Scientist: The target is an Fe-S oxidoreductase from Anaerobacillus, possibly just one domain of it.

Target sequence: MALNLRMDHKTKTWIKKKGNYLTIKTVRVAGCCVGRPIDLLTKVGKPNELKMFHQISLDDITVYVQKGVNFKNDQITLNLFGIGLFKIITAEATSRF

Starting nanobody, numbered sequentially along the chain: QVQLQESGGGLVQPGGSLRLSCIASGRTLSDYNVGWFRQVPGKERTFVSGIDFLGGTTYYVNSVKGRFTISRDRAKNTVYLQMNSLKPEDTAVYYCAALDRTGTQPYWGQGTQVTVSS

Predicted structure:
């Protein structure tokens, strides 16, 4: 599996400050969503059950992505927004099926 | 897990006021830093205001300082955003978010629309 993670420098730096691990889980959404954005949750750190996740290394960062979802263009984009205590990473992707 | 629900949005004239509520269930907000964010279609969600889990420190972006006030009611497990002197530039969907003290996983509400127009 060749998932492409896109993130800018500030996002990468923030993840490194928090321990170099990020977990991405899908939120189950009712209805058909071809070409529609997938609701994704991010969590700093490793997941409890590693076998349920693809592991992707990027530089010093390890990102765990929940198995069972097909992403359009095999791509997930990570963005950092907010300030201070309220910095939040979001993950954006589109469903292929 | 904490579940959040925003309310209090609507249509208001410039110079008017609205109070947004973010009510939590499942967990007490006393364990979370709580923030308000807003989003205009086609743009990234941006920070508006926040209150730390102890309730002693509040945060505002410069564009809302003096006009918006964040507060919490621990008995009602609710965080409020009082928005005064509203401007058309404040038009957006407003989301509340709860972040634990480690900042590991944000929890989001569904959003409430605020529209400021004459």
């Amino acid at each position: 599996m060749a998932l492409n993670l896109r993130m800018d420098h500030k996002t990468k730096t923030w993840i490194k400050k928090k321990g170099n691990y990020l977990t991405i889980k899908t939120v189950r959404v009712a209805g058909c969503c071809v070409g529609r954005p997938i609701d994704l949750l991010t969590k700093v750190g490793k997941p409890n059950e590693l076998k349920m996740f693809h592991q992707i290394s990027l530089d010093d960062i390890t990102v765990y992505v929940q198995k069972g979802v097909n992403f359009k263009n095999d791509q997930i984009t990570l963005n950092l927004f907010g300030i201070g205590l309220f910095k939040i990473i979001t993950a954006e992707a589109t469903s292929r099926f | 897990q904490v579940q959040l629900q925003e309310s209090g949005g609507g249509l208001v004239q410039p110079g008017g006021s609205l109070r947004l509520s973010c009510i939590a269930s499942g967990r007490t907000l006393s364990d979370y830093n709580v923030g308000w964010f807003r989003q205009v279609p086609g743009k990234e969600r941006t920070f508006v205001s926040g209150i730390d889990f102890l309730g002693g420190t509040t945060y505002y972006v410069n564009s809302v300082k003096g006009r918006f006030t964040i507060s919490r009611d621990r008995a009602k497990n609710t965080v409020y955003l009082q928005m005064n002197s509203l401007k058309p530039e404040d038009t957006a969907v407003y989301y509340c978010a709860a972040l634990d003290r480690t900042g590991t996983q944000p929890y989001w509400g569904q959003g409430t629309q605020v529209t400021v127009s004459s």

Colleague: The structures and binding effects here, however plausible, are computed rather than measured.

Scientist: Does the design with V34I in CDR1 and P106A in CDR3 show enhanced affinity over the starting nanobody?

Colleague: No, predicted affinity is comparable. One mutation adds a methyl group and the other frees the backbone from proline's ring, but neither design has a reliable placement on the target. The start remains our reference, the best design so far.

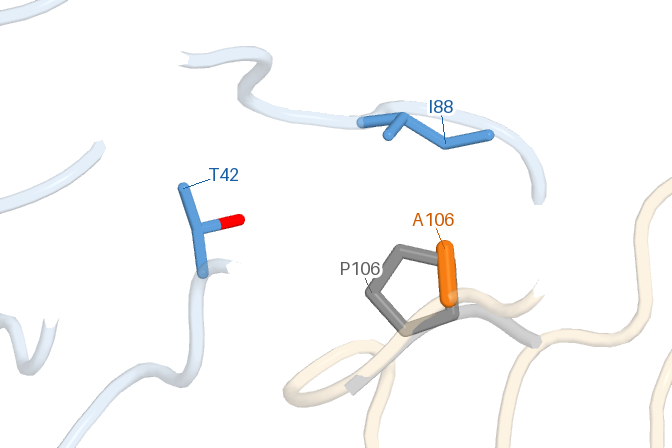
P106A near target T42 and I88, with the old side chain in gray, the new one in orange and target residues in blue. Throughout, dashed lines are the polar contacts of just the one model drawn; the text counts only contacts that most of the models share.

Scientist: Do G50Q in CDR2 and P106W make the binder stickier?

Colleague: No, less sticky in the prediction. Both add considerable bulk, but the binding position is still uncertain, so contacts can't explain the drop.

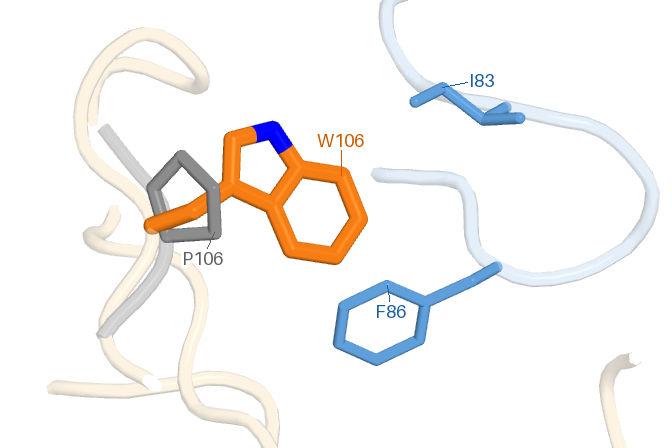
P106W with target I83 and F86, the old binder laid onto the new pose.

Scientist: Which way does binding move with D52N in CDR2, plus T104G and Q105S in CDR3?

Colleague: Downward, as modelled. The mutations remove a negative charge and trim the CDR3 side chains. There is still no dependable interface to interpret.

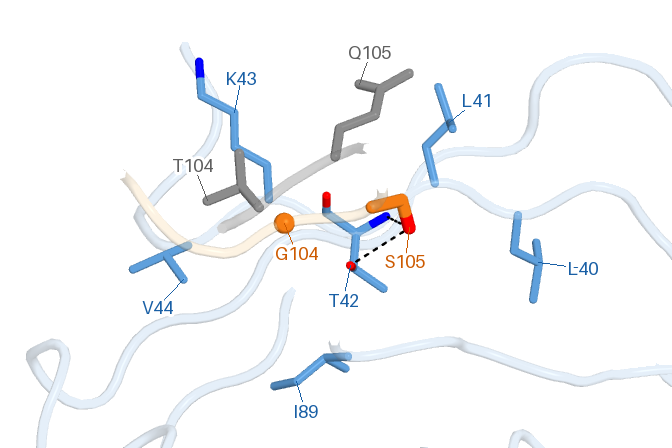
Q105S and T104G near target L41, K43 and V44, the old binder laid onto the new pose.

Scientist: Is D52Y alone harmful or helpful to the complex?

Colleague: Harmful, by prediction. An aromatic ring replaces the small acid without settling the nanobody on a site, and the cause of the decline is unclear.

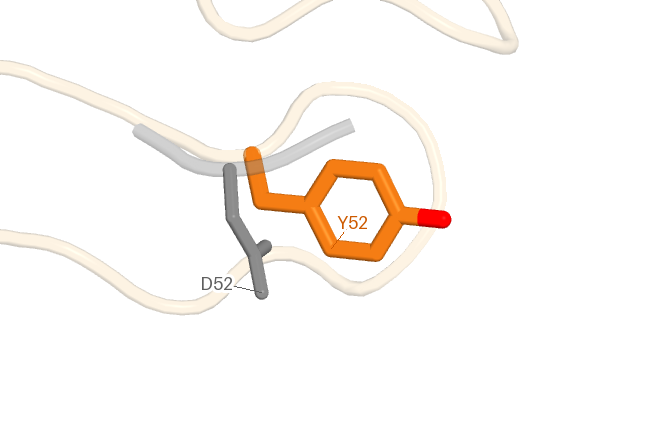
D52Y, the old binder laid onto the new pose, with no target residue close enough to draw.

Scientist: Are G103T and T104Y, both in CDR3, a gain or a loss?

Colleague: Seemingly a large gain in predicted binding, and a defined interface appears. Binder T103 rests against target K43 and forms a backbone-to-backbone hydrogen bond with target V44. Binder Y104 lies against target W14, K18 and V44, and hydrogen-bonds to that K18.

Scientist: Why might that chemistry suit the site?

Colleague: Threonine is less flexible than glycine and favors an extended backbone, which may help it pair with the target strand. Tyrosine offers a broad ring to the tryptophan and the lysine's hydrocarbon stem on the target helix, along with a hydroxyl for hydrogen bonding. The mutations arrive together, so neither gets sole credit. This design becomes the reference.

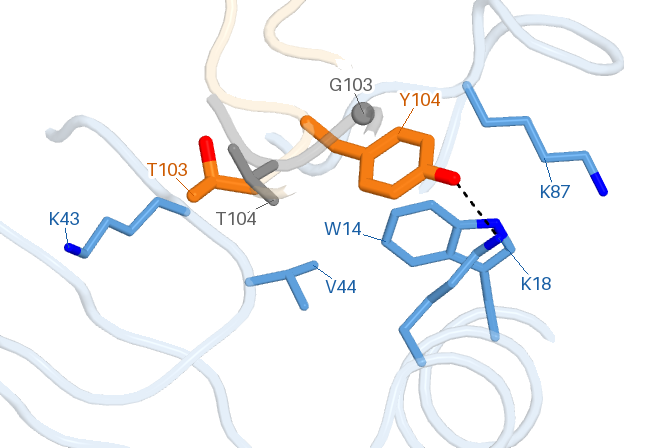
T104Y and G103T with target W14, K18, K43, V44 and K87.

Scientist: Does adding Q105Y make a better or a worse binder?

Colleague: A better one, as computed. The binder's glutamine touches only target K43, while tyrosine keeps that contact and reaches target L41. The ring probably covers more of the strand's nonpolar surface. Binder Y104 loses contact with target V44, evidently an affordable price. Q105Y joins the reference.

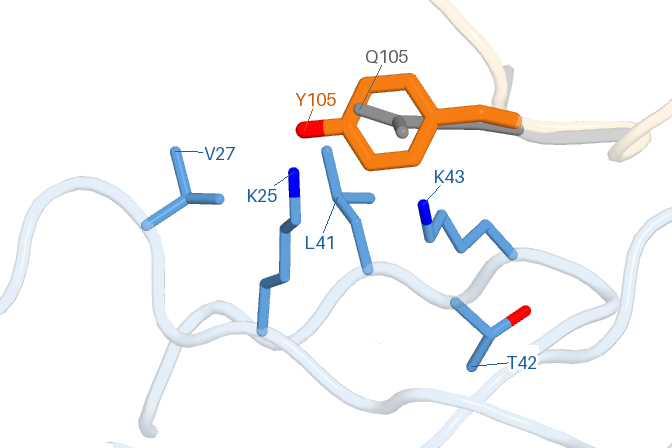
Q105Y with target K25, V27, L41, T42 and K43.

Scientist: Do I51L in CDR2 and L99W in CDR3 enhance affinity?

Colleague: No, predicted affinity is greatly diminished. In the reference, binder I51 only grazes target F86, while binder L99 nestles against target F86 and I88. The variant has no trustworthy placement. Tryptophan may be too large for the space leucine fills, though I51L could contribute.

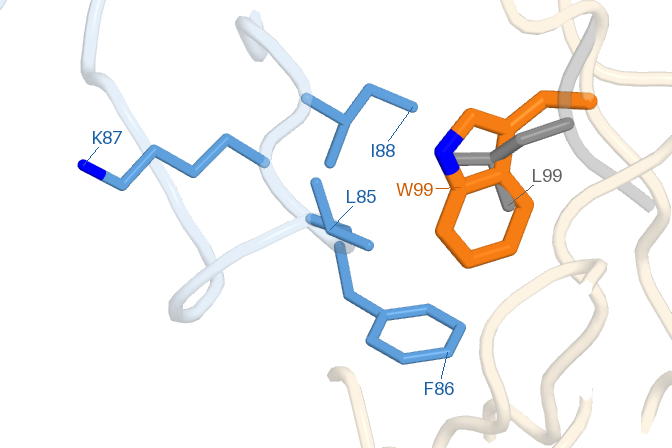
L99W with target L85, F86, K87 and I88.

Scientist: Is the binder stickier with D52W, Y104L and Y105A?

Colleague: No, it is predicted to be far less sticky, and its position becomes uncertain. Binder D52 only brushes target L85 and F86, but the tyrosines do much more. Y104 meets target W14, K18 and L85, and Y105 covers target L41 and K43. Leucine can't make the side-chain hydrogen bond to target K18, and alanine has little reach. Losing both rings is a plausible cause, although D52W may hurt too.

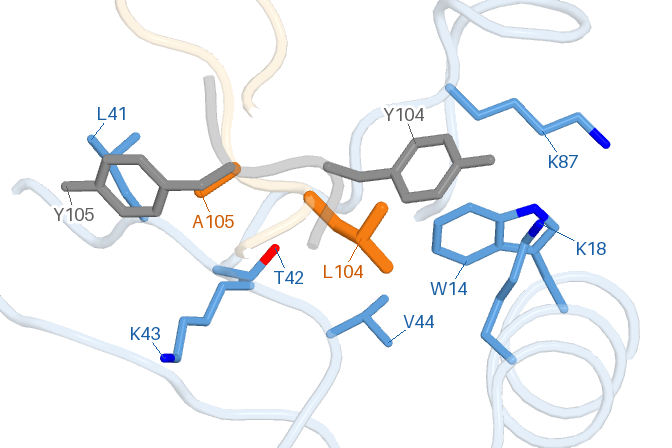
Y104L and Y105A with target W14, K18, L41 and K43, the variant laid onto the earlier design's pose.

Scientist: In which direction does T57S, in CDR2, shift binding?

Colleague: Downward in the prediction. Neither threonine nor serine keeps in steady touch with the target, and binder Y104 even regains target V44. The contacts don't account for this one.

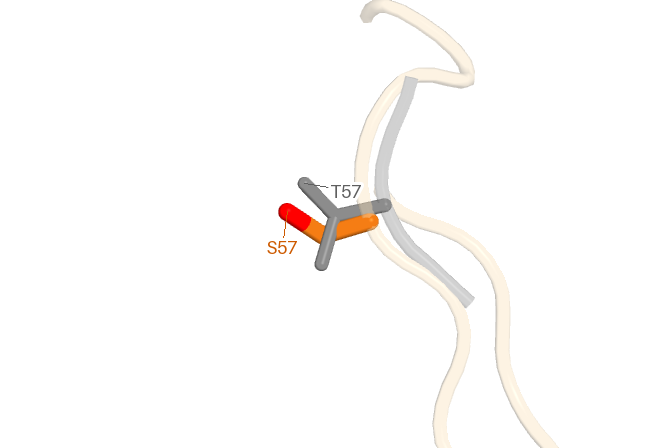
T57S, with no target residue close enough to draw.

Scientist: Do G35W in CDR1, G50Y and P106F harm or help the complex?

Colleague: They are predicted to harm it badly. Both binder glycines sit at the edge of contact with target F86, and binder P106 leans on target I88. With aromatic rings at all three positions, the model loses its clear binding arrangement. Crowding around that hydrophobic patch is a reasonable guess, but I can't single out a mutation.

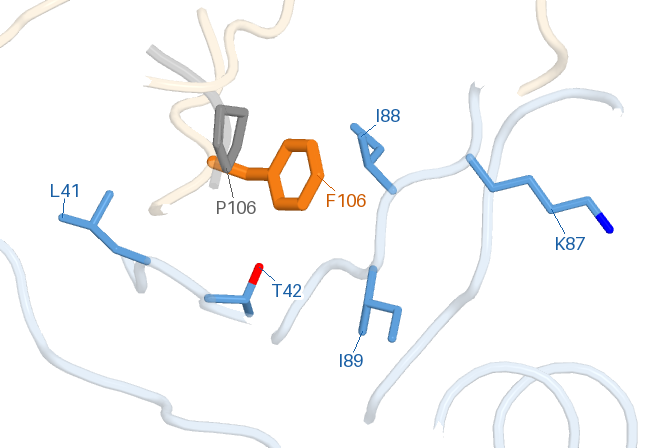
P106F with target L41, T42, K87, I88 and I89.

Scientist: Is L99W paired with T102V, also in CDR3, a gain or a loss?

Colleague: Seemingly a heavy loss in modelled binding. Binder W99 reaches target F86 and I88 as leucine does, and position 102 skims target V44 either way. Around them, however, binder N33 loses target L85, F37 loses target F81, and P106 loses target I88. New contacts from binder D52 to target F86 and Y104 to target V44 don't compensate. The larger ring may push its neighbors off the target, though T102V isn't cleared.

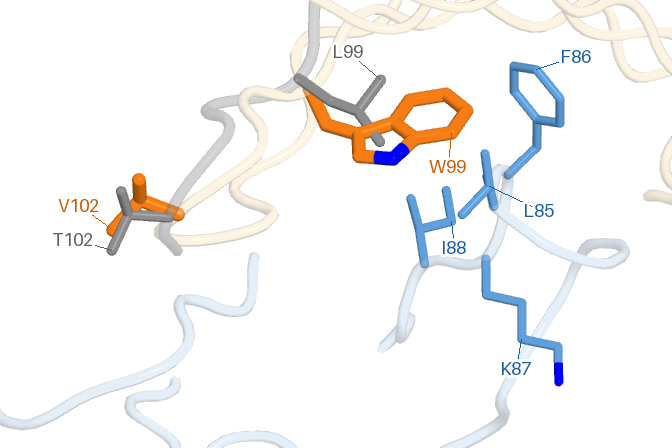
L99W, from the design with T102V, beside target L85, F86, K87 and I88.

Scientist: Do T102D and Y105N give a better or a worse binder?

Colleague: A much worse one, by prediction. Binder N105 still touches target L41 but gives up target K43, and D102 only skims target V44, as threonine does. Binder Y104 again picks up target V44 to no evident benefit. A small amide probably can't replace the ring spanning the target strand, and the added charge may carry its own cost.

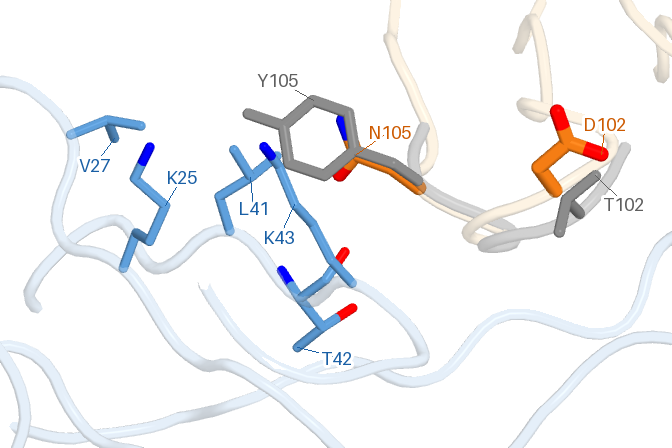
Y105N and T102D with target K25, V27, L41, T42 and K43.

Scientist: Does the design with Y32L in CDR1, plus D52Q and G55S in CDR2, show enhanced affinity?

Colleague: Yes, predicted affinity is enhanced. Binder positions 32 and 55 have no lasting target contact before or after. At 52, aspartate's faint contact with target L85 and F86 gives way to glutamine lying against L85. A longer, uncharged side chain plausibly suits that greasy loop better. Binder R45 also gains target F81, while binder N33 loses target L85. D52Q is the most direct explanation, but it isn't isolated, and all three mutations enter the reference.

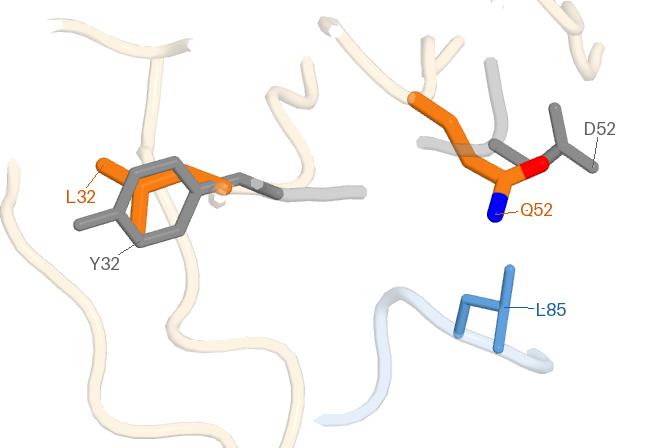
D52Q and Y32L with target L85.

Scientist: Do G35V, T57S and T102S make it stickier?

Colleague: No, about equally sticky as modelled. Binder V35 makes real contact with target F86, which glycine hardly reaches, and binder F37 gains target G82. Binder S57 stays clear of the target, and S102 grazes target V44 just as threonine does. The added contact brings no net benefit, so the reference stands.

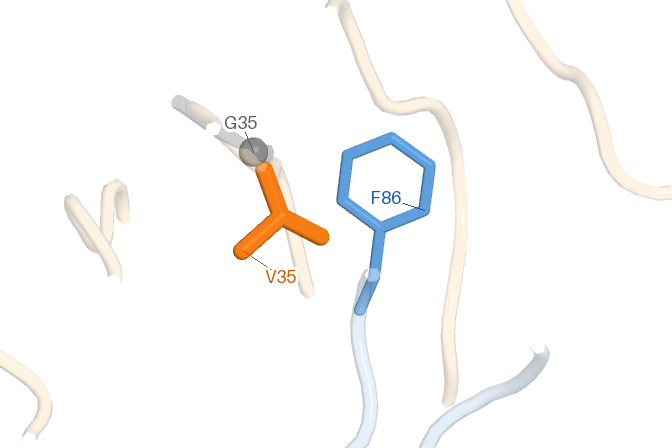
G35V with target F86.

Scientist: Which way does binding go with V34T, T103Q and Y105T?

Colleague: Sharply downward in the prediction, with no reliable placement left. Binder V34 is only marginally in touch with target F86, but T103 and Y105 hold the target strand at L41, K43 and V44. Glutamine could still form the backbone hydrogen bond, though it may favor that shape less, and threonine at 105 lacks the ring's reach. V34T may also unsettle the nanobody's core, so the blame can't be divided.

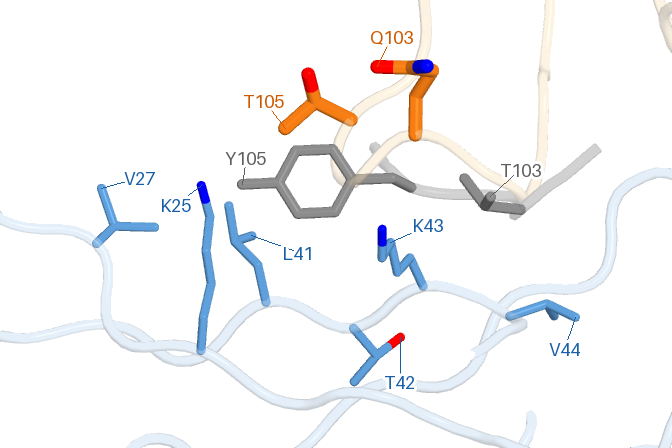
Y105T and T103Q with target K25, V27, L41, T42, K43 and V44.

Scientist: Is L99Y by itself harmful or helpful?

Colleague: Very harmful, as computed. The binder's leucine fits against target F86 and I88, whereas tyrosine leaves the complex poorly defined. This time the position is isolated. Together with both L99W designs, it suggests a space that suits a compact aliphatic side chain better than a large aromatic one.

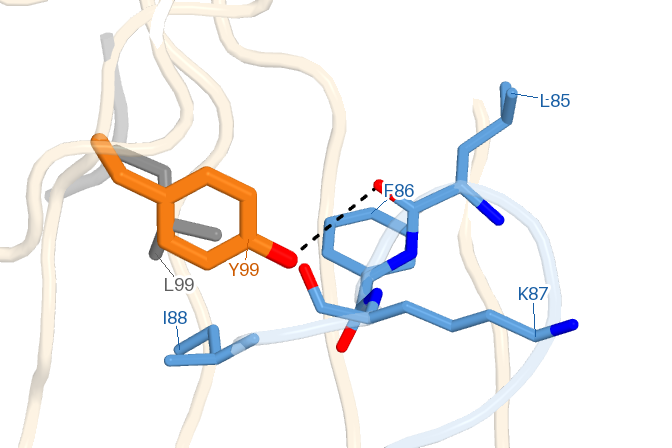
L99Y with target L85, F86, K87 and I88.

Scientist: Are D31T and G35V, both in CDR1, a gain or a loss?

Colleague: Seemingly neither; the prediction is a wash. Binder position 31 has no consistent target contact as aspartate or threonine. Binder V35 again meets target F86, and F37 again gains target G82, without improving on the reference.

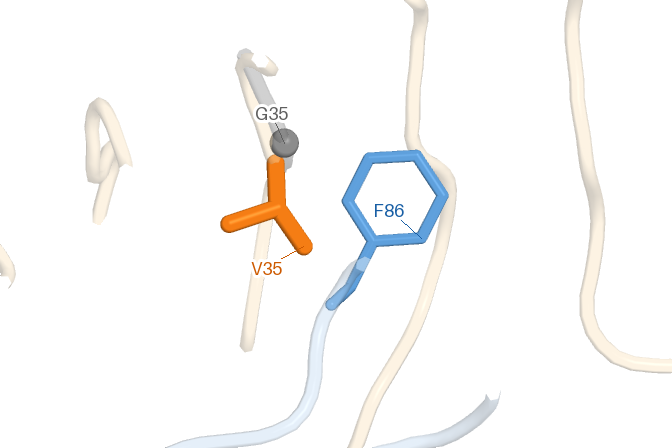
G35V, from the design with D31T, beside target F86.

Scientist: Does T57S alone make the current reference better or worse?

Colleague: Neither; predicted binding stays comparable. Both side chains remain off the interface. The same mutation hurts an earlier reference, so its effect may depend on the surrounding sequence, but in neither case does it help.

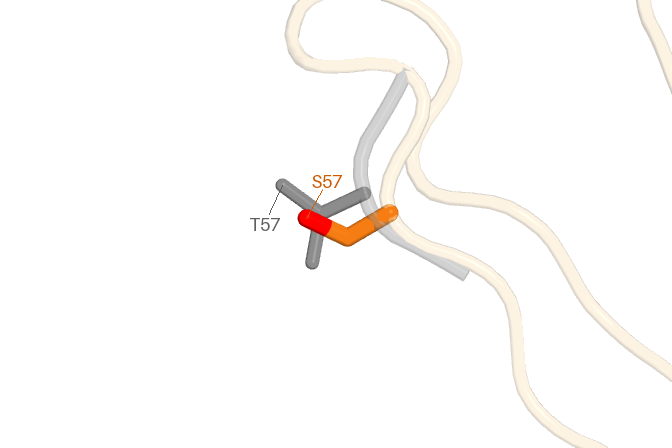
T57S, with no target residue near enough to be shown.

Scientist: Does G35V on its own enhance affinity?

Colleague: No, predicted affinity is comparable. Valine closes in on target F86 and binder F37 gains target G82, but binder R45 loses target F81 and Y104 loses target L85. A modest side chain appears to fit here without adding strength, so glycine stays.

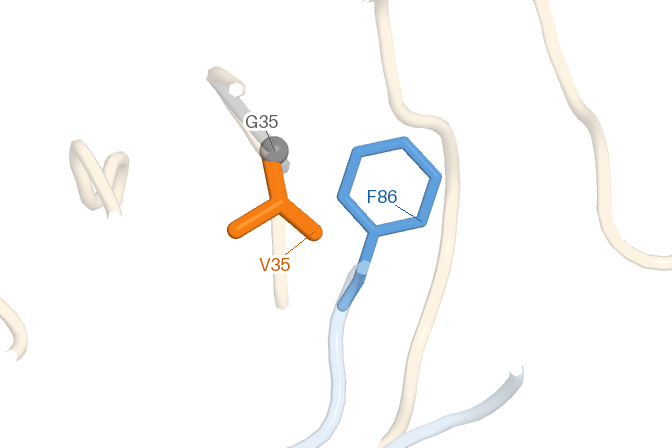
G35V alone, with target F86.

Scientist: Which design is best overall?

Colleague: The one carrying Y32L, D52Q, G55S, G103T, T104Y and Q105Y. It is predicted to bind far better than the start, with moderate confidence in its interface.

Final sequence: QVQLQESGGGLVQPGGSLRLSCIASGRTLSDLNVGWFRQVPGKERTFVSGIQFLSGTTYYVNSVKGRFTISRDRAKNTVYLQMNSLKPEDTAVYYCAALDRTTYYPYWGQGTQVTVSS

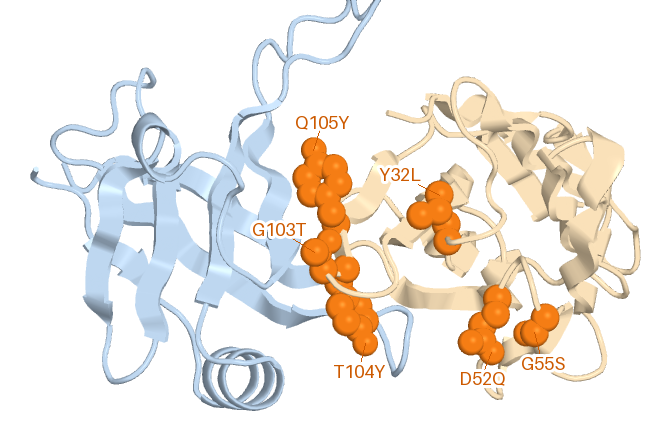
The final complex, with the target in pale blue, the binder in pale orange and side chains that differ from the start as orange spheres.

Scientist: So what does this target want from a binder?

Colleague: The predictions favor a CDR3 that grips the target's strand and helix. That means threonine at binder position 103, pairing its backbone with target V44; tyrosine at 104, against target W14 and hydrogen-bonded to K18; and tyrosine at 105, across target L41 and K43.

They also favor close, mostly nonpolar cover for target F81, I83, L85, F86 and I88. Binder L99 and P106 supply compact side chains there. Framework residues F37, F47 and W108, along with Y59 in CDR2, supply rings, and binder N33 and R45 add further contact, though none of these six is tested by mutation. Uncharged glutamine at binder 52 appears to suit target L85.

The predictions argue against large aromatics at binder 99 and, less directly, against shrinking the tyrosines at 104 and 105 or crowding rings into 35, 50 and 106 together. An extra contact alone is no reason to keep a mutation, since it may come at the expense of others.